Editing a minibinder against an Hsp20/alpha crystallin family protein

The target was an Hsp20/alpha crystallin family protein from Candidatus Lokiarchaeota archaeon.

Target sequence: MNKKINSCIQVNENFESACLDDSGKSVVSPRLFISTMNEFDGLTLDYTLPGVDKEAIELKISEDSIFVKGETDSIHYSSFYRFTCPVTPNDVKASYDNGLLRIKVPFKDITLDMIDIDIK

Starting binder sequence: QEPYEAFIRIFEALFEIAFEQTEDKDPRKVYRKFQDYVQEYLRYAARNGEEFRIDMQELQRFFREAYRRYQ

Computed backbone of the complex, before any changes:
């Protein structure tokens, strides 16, 4: 279910946002940690979503972006994050426990798309 | 001995490059370039087996303070 955000635009670079959705909930960017881990060629994204039920989370990802939304009775979490380096959406793994959404996002291996070019 | 200060110096250098490369100095455009450079550094760290963790709220606070000083 999509709710309209009536009074502001939530953008990746926007750190001065204050807005309400159609039902009067405060729209808030969730706290986000981005980490690298040994043995994993990619990024781990940790979103904190206190009070959000797992079934109320919307998580969408493409090669260049990720959208996370979630709601409580009073808060509408909304986040957009753009990847500068391409990732592999089909290999993403996500888990949610006790308000922590952890998303492991592998970088795309561009060598798999390379072809040899003959020089004449 | 001083990994925190080394990280701060890296982010300061990345901010300076982002600020210099943004012609109109629009804070949203500077922040986007800054984030791009931070992500490239994270890619480098991941591929070299370096463990790194960034609180994006603290990164945004760092950016606001740096931008204010360069105004």
């Amino acid at each position: 279910m999509n709710k309209k955000i009536n009074s502001c635009i939530q953008v990746n670079e926007n750190f001065e946002s204050a807005c309400l959705d159609d039902s009067g909930k405060s729209v808030v960017s969730p706290r986000l940690f981005i980490s690298t881990m040994n043995e994993f060629d990619g990024l781990t994204l940790d979103y904190t979503l206190p009070g959000v039920d797992k079934e109320a989370i919307e998580l969408k990802i493409s090669e260049d972006s990720i959208f996370v939304k979630g709601e409580t009775d009073s808060i509408h979490y909304s986040s957009f994050y753009r990847f500068t380096c391409p990732v592999t959406p089909n290999d993403v793994k996500a888990s949610y426990d006790n308000g922590l959404l952890r998303i492991k996002v592998p970088f795309k291996d561009i060598t798999l798309d390379m072809i040899d070019i003959d020089i004449k | 001995q001083e990994p925190y200060e080394a990280f701060i110096r890296i982010f300061e250098a990345l901010f300076e490059i982002a600020f210099e490369q943004t012609e109109d100095k629009d804070p949203r455009k500077v922040y986007r370039k800054f984030q791009d450079y931070v992500q490239e550094y994270l890619r480098y760290a991941a591929r070299n087996g370096e463990e790194f963790r960034i609180d994006m709220q603290e990164l945004q606070r760092f950016f606001r303070e740096a931008y204010r000083r360069y105004q």

Every structure and binding effect described here was predicted by computation, and none was measured.

1. Due to A46->S, the predicted interaction was greatly reinforced relative to the starting binder. In the binder's second helix, A46 had rested against target T36. Serine kept that contact, reached target F107, and formed hydrogen bonds with target D41 and the backbone of target G42. Elsewhere, binder R53 gained a hydrogen bond to target S35, while binder R47 lost its salt bridge to target D41 and binder E51 its bond to the backbone of target N38. Serine adds a hydroxyl with little bulk, which probably suited a spot with polar partners so close. The edit was carried forward.

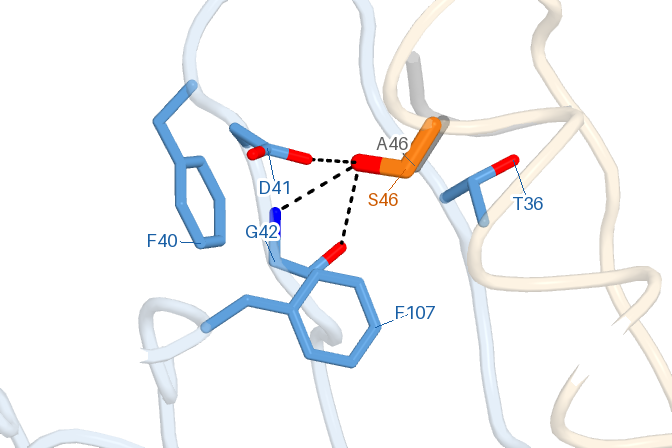
The binder edit A46->S, with the old side chain in gray, the new one in orange, and target T36, F40, D41, G42 and F107 in blue. The close-ups each come from a single predicted structure, whose polar contacts are dashed; the text goes by what most predictions agree on, which may be fewer bonds.

2. Introducing E51->T was predicted to leave binding about level with the best design so far. On the binder's strand, E51 had lain against target M37 and N38 and hydrogen-bonded to N38. The shorter threonine retained only the M37 contact, suggesting that the glutamate's reach to N38 contributed little. The edit was not kept.

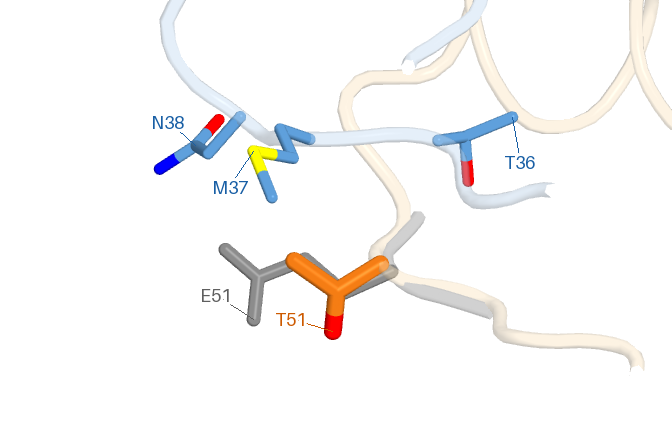
The binder edit E51->T beside target T36, M37 and N38.

3. R64->H left the binder's modelled hold on the target essentially as it was. In the best design so far, R64 of the third helix had no consistent partner on the target, and histidine only grazed target V11. The salt bridge from binder R47 to target D41 returned without evident benefit. R64 was retained.

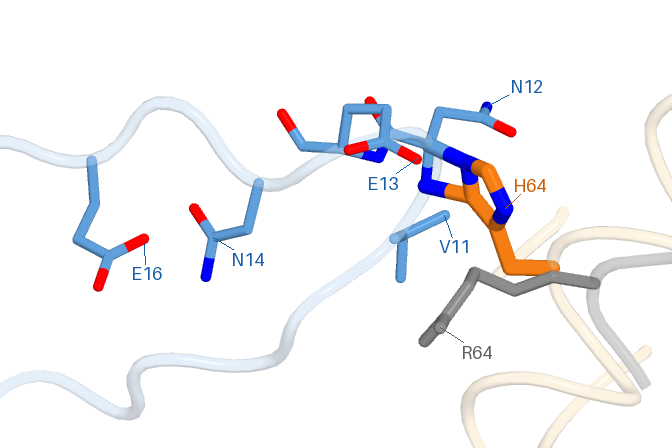
The binder edit R64->H near target V11, N12, E13, N14 and E16.

4. Adding E50->I and F63->Y to the binder was expected to make binding much weaker. On the binder's strand, E50 had made a backbone hydrogen bond with target T36. The edited binder adopted a different pose, with I50 against target N98. Position 63, in the third helix, had no lasting target contact with either aromatic residue. The strand edit was the likelier cause because it lay at the interface, but this design could not separate the two. Both were dropped.

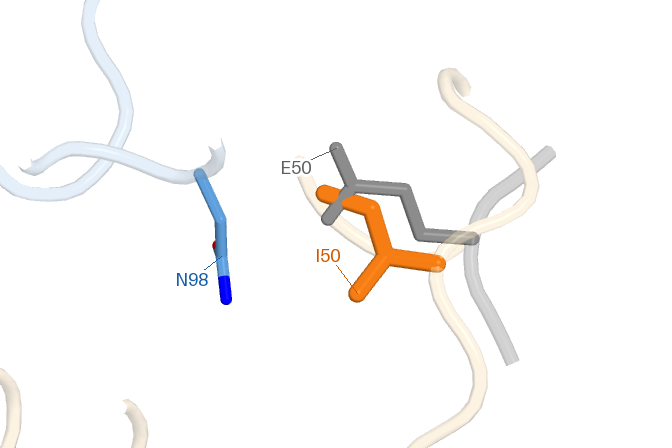
The binder edit E50->I near target N98, with the old binder laid onto the new pose.

5. Due to E51->N and D55->P, the predicted interaction was severely undermined. Both edits lay on the binder's strand, where E51 had contacted target M37 and N38, and D55 had formed a salt bridge with target R31 while leaning on target F33. The variant could not be placed reliably on the target, so its contacts were unknown. Proline removes the charge and restricts the backbone, and it may have disturbed the pairing of neighbouring binder I54 and M56 with target I34 and L32, although its effect was not isolated. Neither edit was kept.

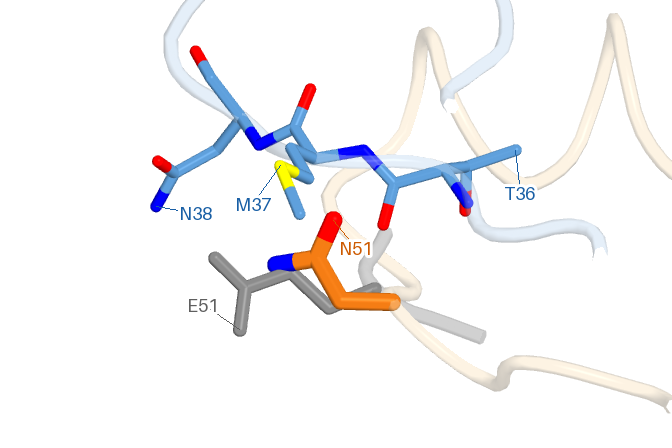
The binder edit E51->N beside target T36, M37 and N38, with the variant laid onto the earlier design's pose.

6. Introducing Y31->W was predicted to leave binding to the target intact. Neither ring made a persistent target contact from this position in the binder's second helix, so the larger surface of tryptophan apparently had nothing to engage. The best design so far kept its tyrosine.

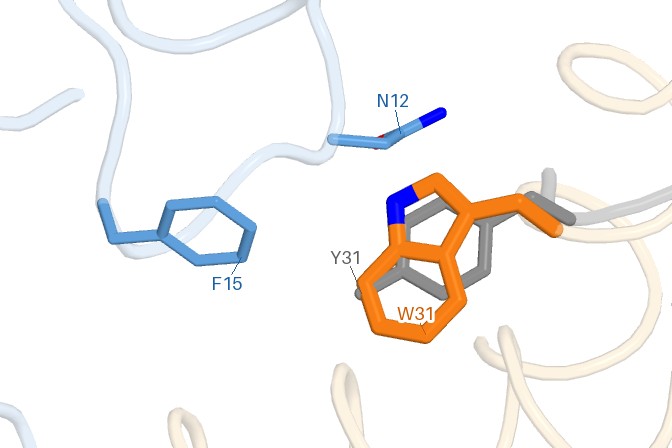
The binder edit Y31->W with target N12 and F15.

7. R61->D left the computed hold on the target about the same as in the best design so far. The edit reversed a charge in the binder's third helix, but neither residue engaged the target, which probably explained the tolerance. Binder R47 again recovered its salt bridge to target D41. The edit was not carried forward.

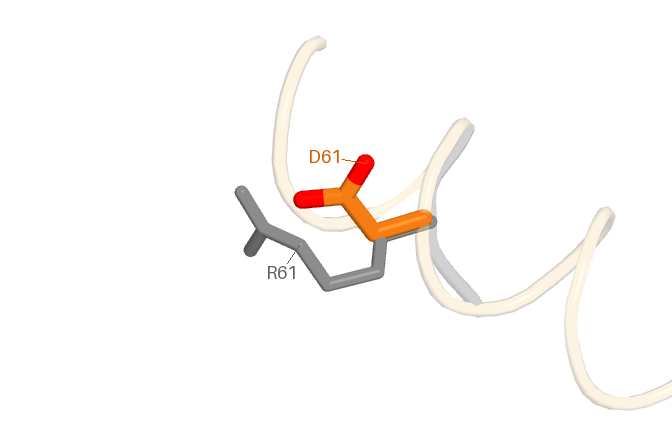
The binder edit R61->D, with no target residue close enough to be drawn.

8. Adding S46->V and R64->L was expected to make binding weaker. In the binder's second helix, valine fitted against target T36, D41 and F107, but lacked serine's hydrogen bonds to target D41 and G42. Position 64, in the third helix, had no stable contact before or after. Binder R47 regained its salt bridge to target D41, and binder E51 its bond to the backbone of target N38, yet these did not compensate. Losing the hydroxyl was the most plausible cause, though the second edit left that uncertain. Both were discarded.

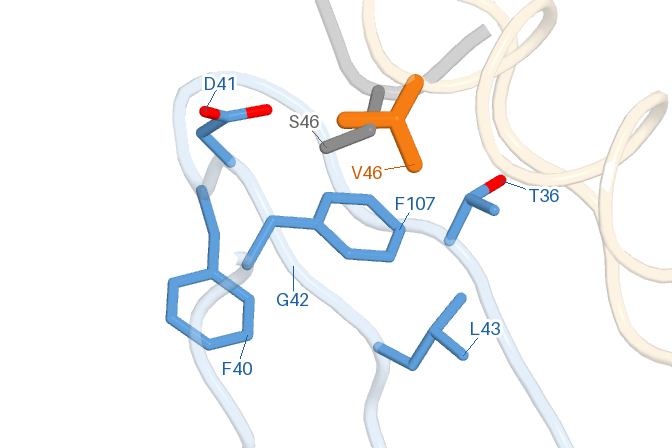
The binder edit S46->V among target T36, F40, D41, G42, L43 and F107.

9. Due to F52->Y and R64->A, the modelled interaction was greatly weakened. F52, on the binder's strand, had paired through its backbone with target T36, whereas binder R64 had no regular partner. No dependable bound arrangement emerged for the variant. Tyrosine can make the same backbone bonds as phenylalanine, so the earlier contacts did not explain the loss, and neither edit could be blamed alone. Both were dropped.

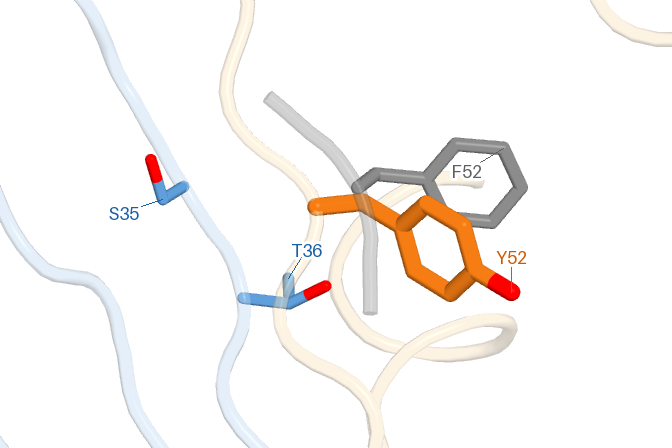
The binder edit F52->Y beside target S35 and T36, with the variant laid onto the earlier design's pose.

10. Introducing E40->R and L42->F, both in the binder's second helix, left predicted binding about unchanged. Position 40 only brushed target T84 and C85 with either charge. Binder L42 had nestled against target T36 and L43, while phenylalanine met target I34 and L43. Binder F52 now lay against target T36, and the links from binder R47 to target D41 and binder E51 to the backbone of target N38 returned. One arrangement of nonpolar packing seemed to have replaced another of similar value. Neither edit was kept.

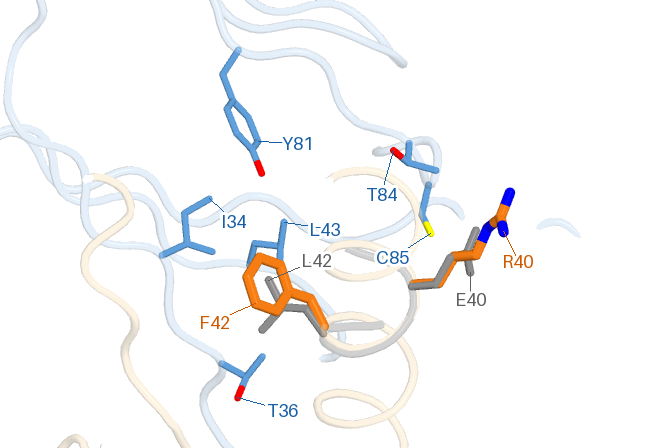
The binder edits L42->F and E40->R with target I34, T36, L43, Y81, T84 and C85.

11. R43->Y left the binder's predicted hold much as it was. From the second helix, arginine and tyrosine both lay against target C85 and F107. This suggested that the arginine served mainly as a packing surface, which an aromatic ring could also supply. The bonds from binder R47 to target D41 and binder E51 to the backbone of target N38 reappeared here too. R43 was retained.

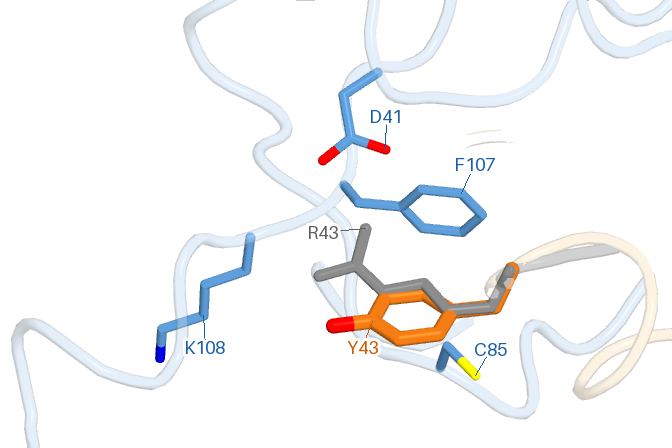
The binder edit R43->Y near target D41, C85, F107 and K108.

12. Adding R43->S and Q60->A to the binder was expected to weaken binding. In the second helix, serine still reached target F107 but no longer C85. In the third helix, alanine gave up the glutamine's faint contact with target F15. Since tyrosine had been tolerated at binder position 43, loss of bulk was a more likely explanation than loss of charge, although Q60->A may have contributed. Both edits were rejected.

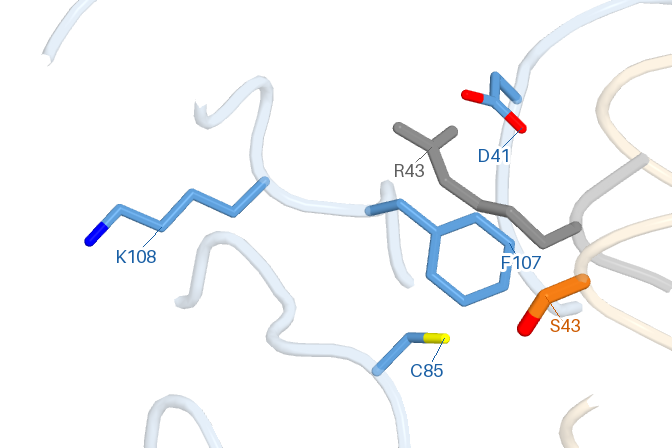
The binder edit R43->S near target D41, C85, F107 and K108.

13. Due to E40->L and A45->L, the predicted interaction was reinforced. Both positions lay in the binder's second helix, at the margin of the interface. E40 had skimmed target T84 and C85, and L40 skimmed only C85, while position 45 touched target T36 lightly before and after. Binder R47 regained its salt bridge to target D41, and binder E51 came near the like charge of target E39. These contacts did not explain the gain, since that salt bridge had also returned in designs that did not improve. The leucines may have steadied the helix or its packing within the binder, but neither could be credited alone. Both were carried forward alongside S46.

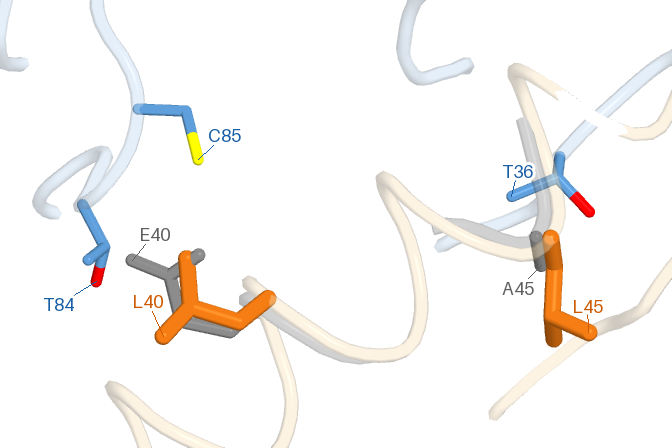
The binder edits E40->L and A45->L with target T36, T84 and C85.

14. Introducing D36->E was predicted to leave binding level with the new best design so far. In the binder's second helix, D36 had formed a salt bridge with target R82 and had sat against target T84, hydrogen-bonding to it. The longer glutamate kept only a glancing contact with T84, while binder Q57 gained a hydrogen bond to target R31. Either the aspartate's contacts mattered less than they appeared to, or the new bond offset their loss. The edit was not kept.

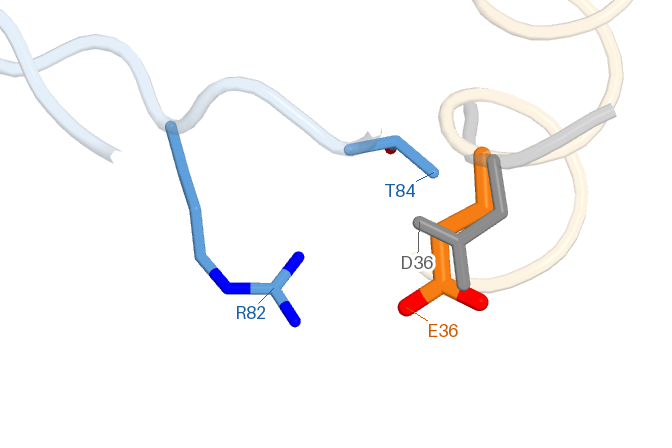
The binder edit D36->E beside target R82 and T84.

15. Q39->N left the modelled hold on the target about as it was. From the binder's second helix, Q39 had fitted against target Y81, F83 and T84, with hydrogen bonds to Y81, T84 and the backbone of target R82 and T84. The shorter asparagine lost the packing with Y81 and F83 and the bond to the T84 backbone. It preserved the other hydrogen bonds, which may have been enough, and binder S46 picked up contact with target F107. Q39 was retained.

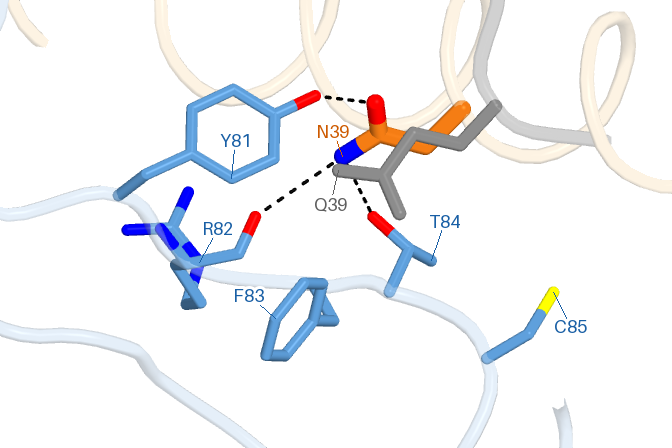
The binder edit Q39->N among target Y81, R82, F83, T84 and C85.

16. Adding E50->I on its own was expected to make binding much weaker. Isoleucine preserved the backbone hydrogen bond from the binder's strand to target T36. Binder L42 lost its packing with T36, binder R43 gained a salt bridge to target D41, and binder E51 no longer sat near target E39. These modest shifts did not account for so large a loss. Possibly the branched, nonpolar side chain suited the local fold poorly. The result showed that this edit was damaging without F63->Y, its companion in design 4, and it was discarded.

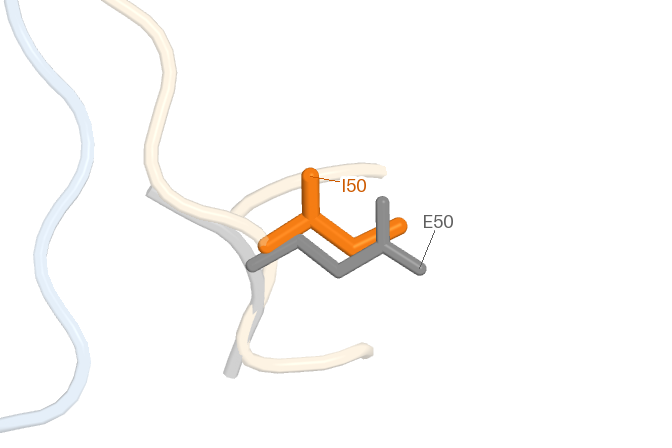
The binder edit E50->I, with no target residue close enough to be drawn.

17. With Q35->M and Q39->N, both in the binder's second helix, the predicted interaction was largely undisturbed. Q35 had only grazed target T84, whereas methionine settled against target Y81. Binder N39 contacted target Y81, F83 and T84, with hydrogen bonds to Y81, T84 and the backbone of target R82 and F83. Binder L40, S46 and M56 also gained packing with target C85, F107 and Y81, respectively. A richer set of contacts thus brought no clear predicted advantage, and neither edit was kept.

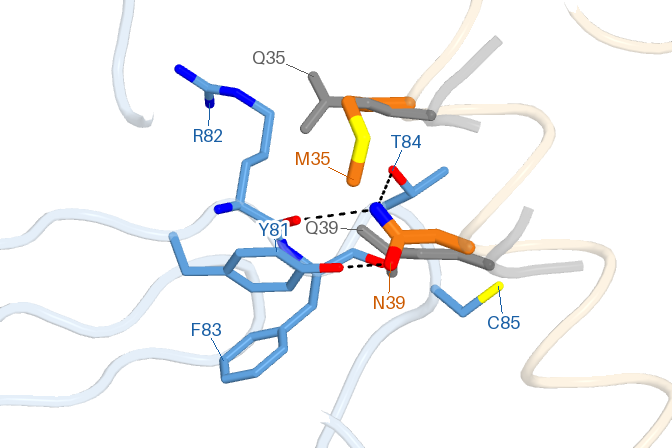
The binder edits Q39->N and Q35->M with target Y81, R82, F83, T84 and C85.

The best design overall was design 13, which carried E40->L, A45->L and A46->S. It was predicted to bind far better than the starting binder, and its interface was modelled with confidence.

Final binder sequence: QEPYEAFIRIFEALFEIAFEQTEDKDPRKVYRKFQDYVQLYLRYLSRNGEEFRIDMQELQRFFREAYRRYQ

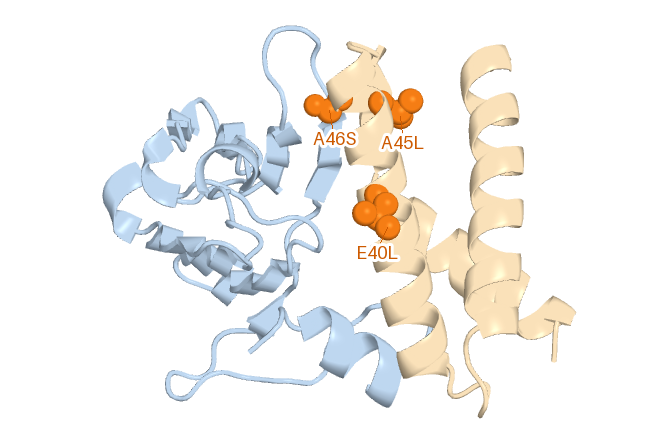
The whole final complex, with the target in pale blue, the binder in pale orange, and the side chains that differ from the start as orange spheres.

Taken together, the predictions favored a binder whose residues 50 to 56 ran along the target's strand, with backbone bonds from binder F52, I54 and M56 to target T36, I34 and L32. Charged side chains complemented that pairing, binder R53 meeting target D46 and binder D55 meeting target R31. Every large predicted loss involved an edit in this stretch. Although threonine was tolerated at binder position 51, the results argued against isoleucine at 50 and, less certainly because they came with other edits, against proline at 55 and tyrosine at 52.

On the binder's second helix, the clearest predicted preference was for serine at 46, a small hydrogen-bonding side chain facing target D41 and G42. The models also favored leucines at 40 and 45 as a pair, and probably a large side chain at 43, arginine or tyrosine rather than serine, to cover target C85 and F107. They accepted either amide at binder position 39, facing target Y81 to T84, and leucine or phenylalanine at binder position 42, against target L43. Single edits at binder positions 31, 61 and 64, which had little contact with the target, offered no predicted gain.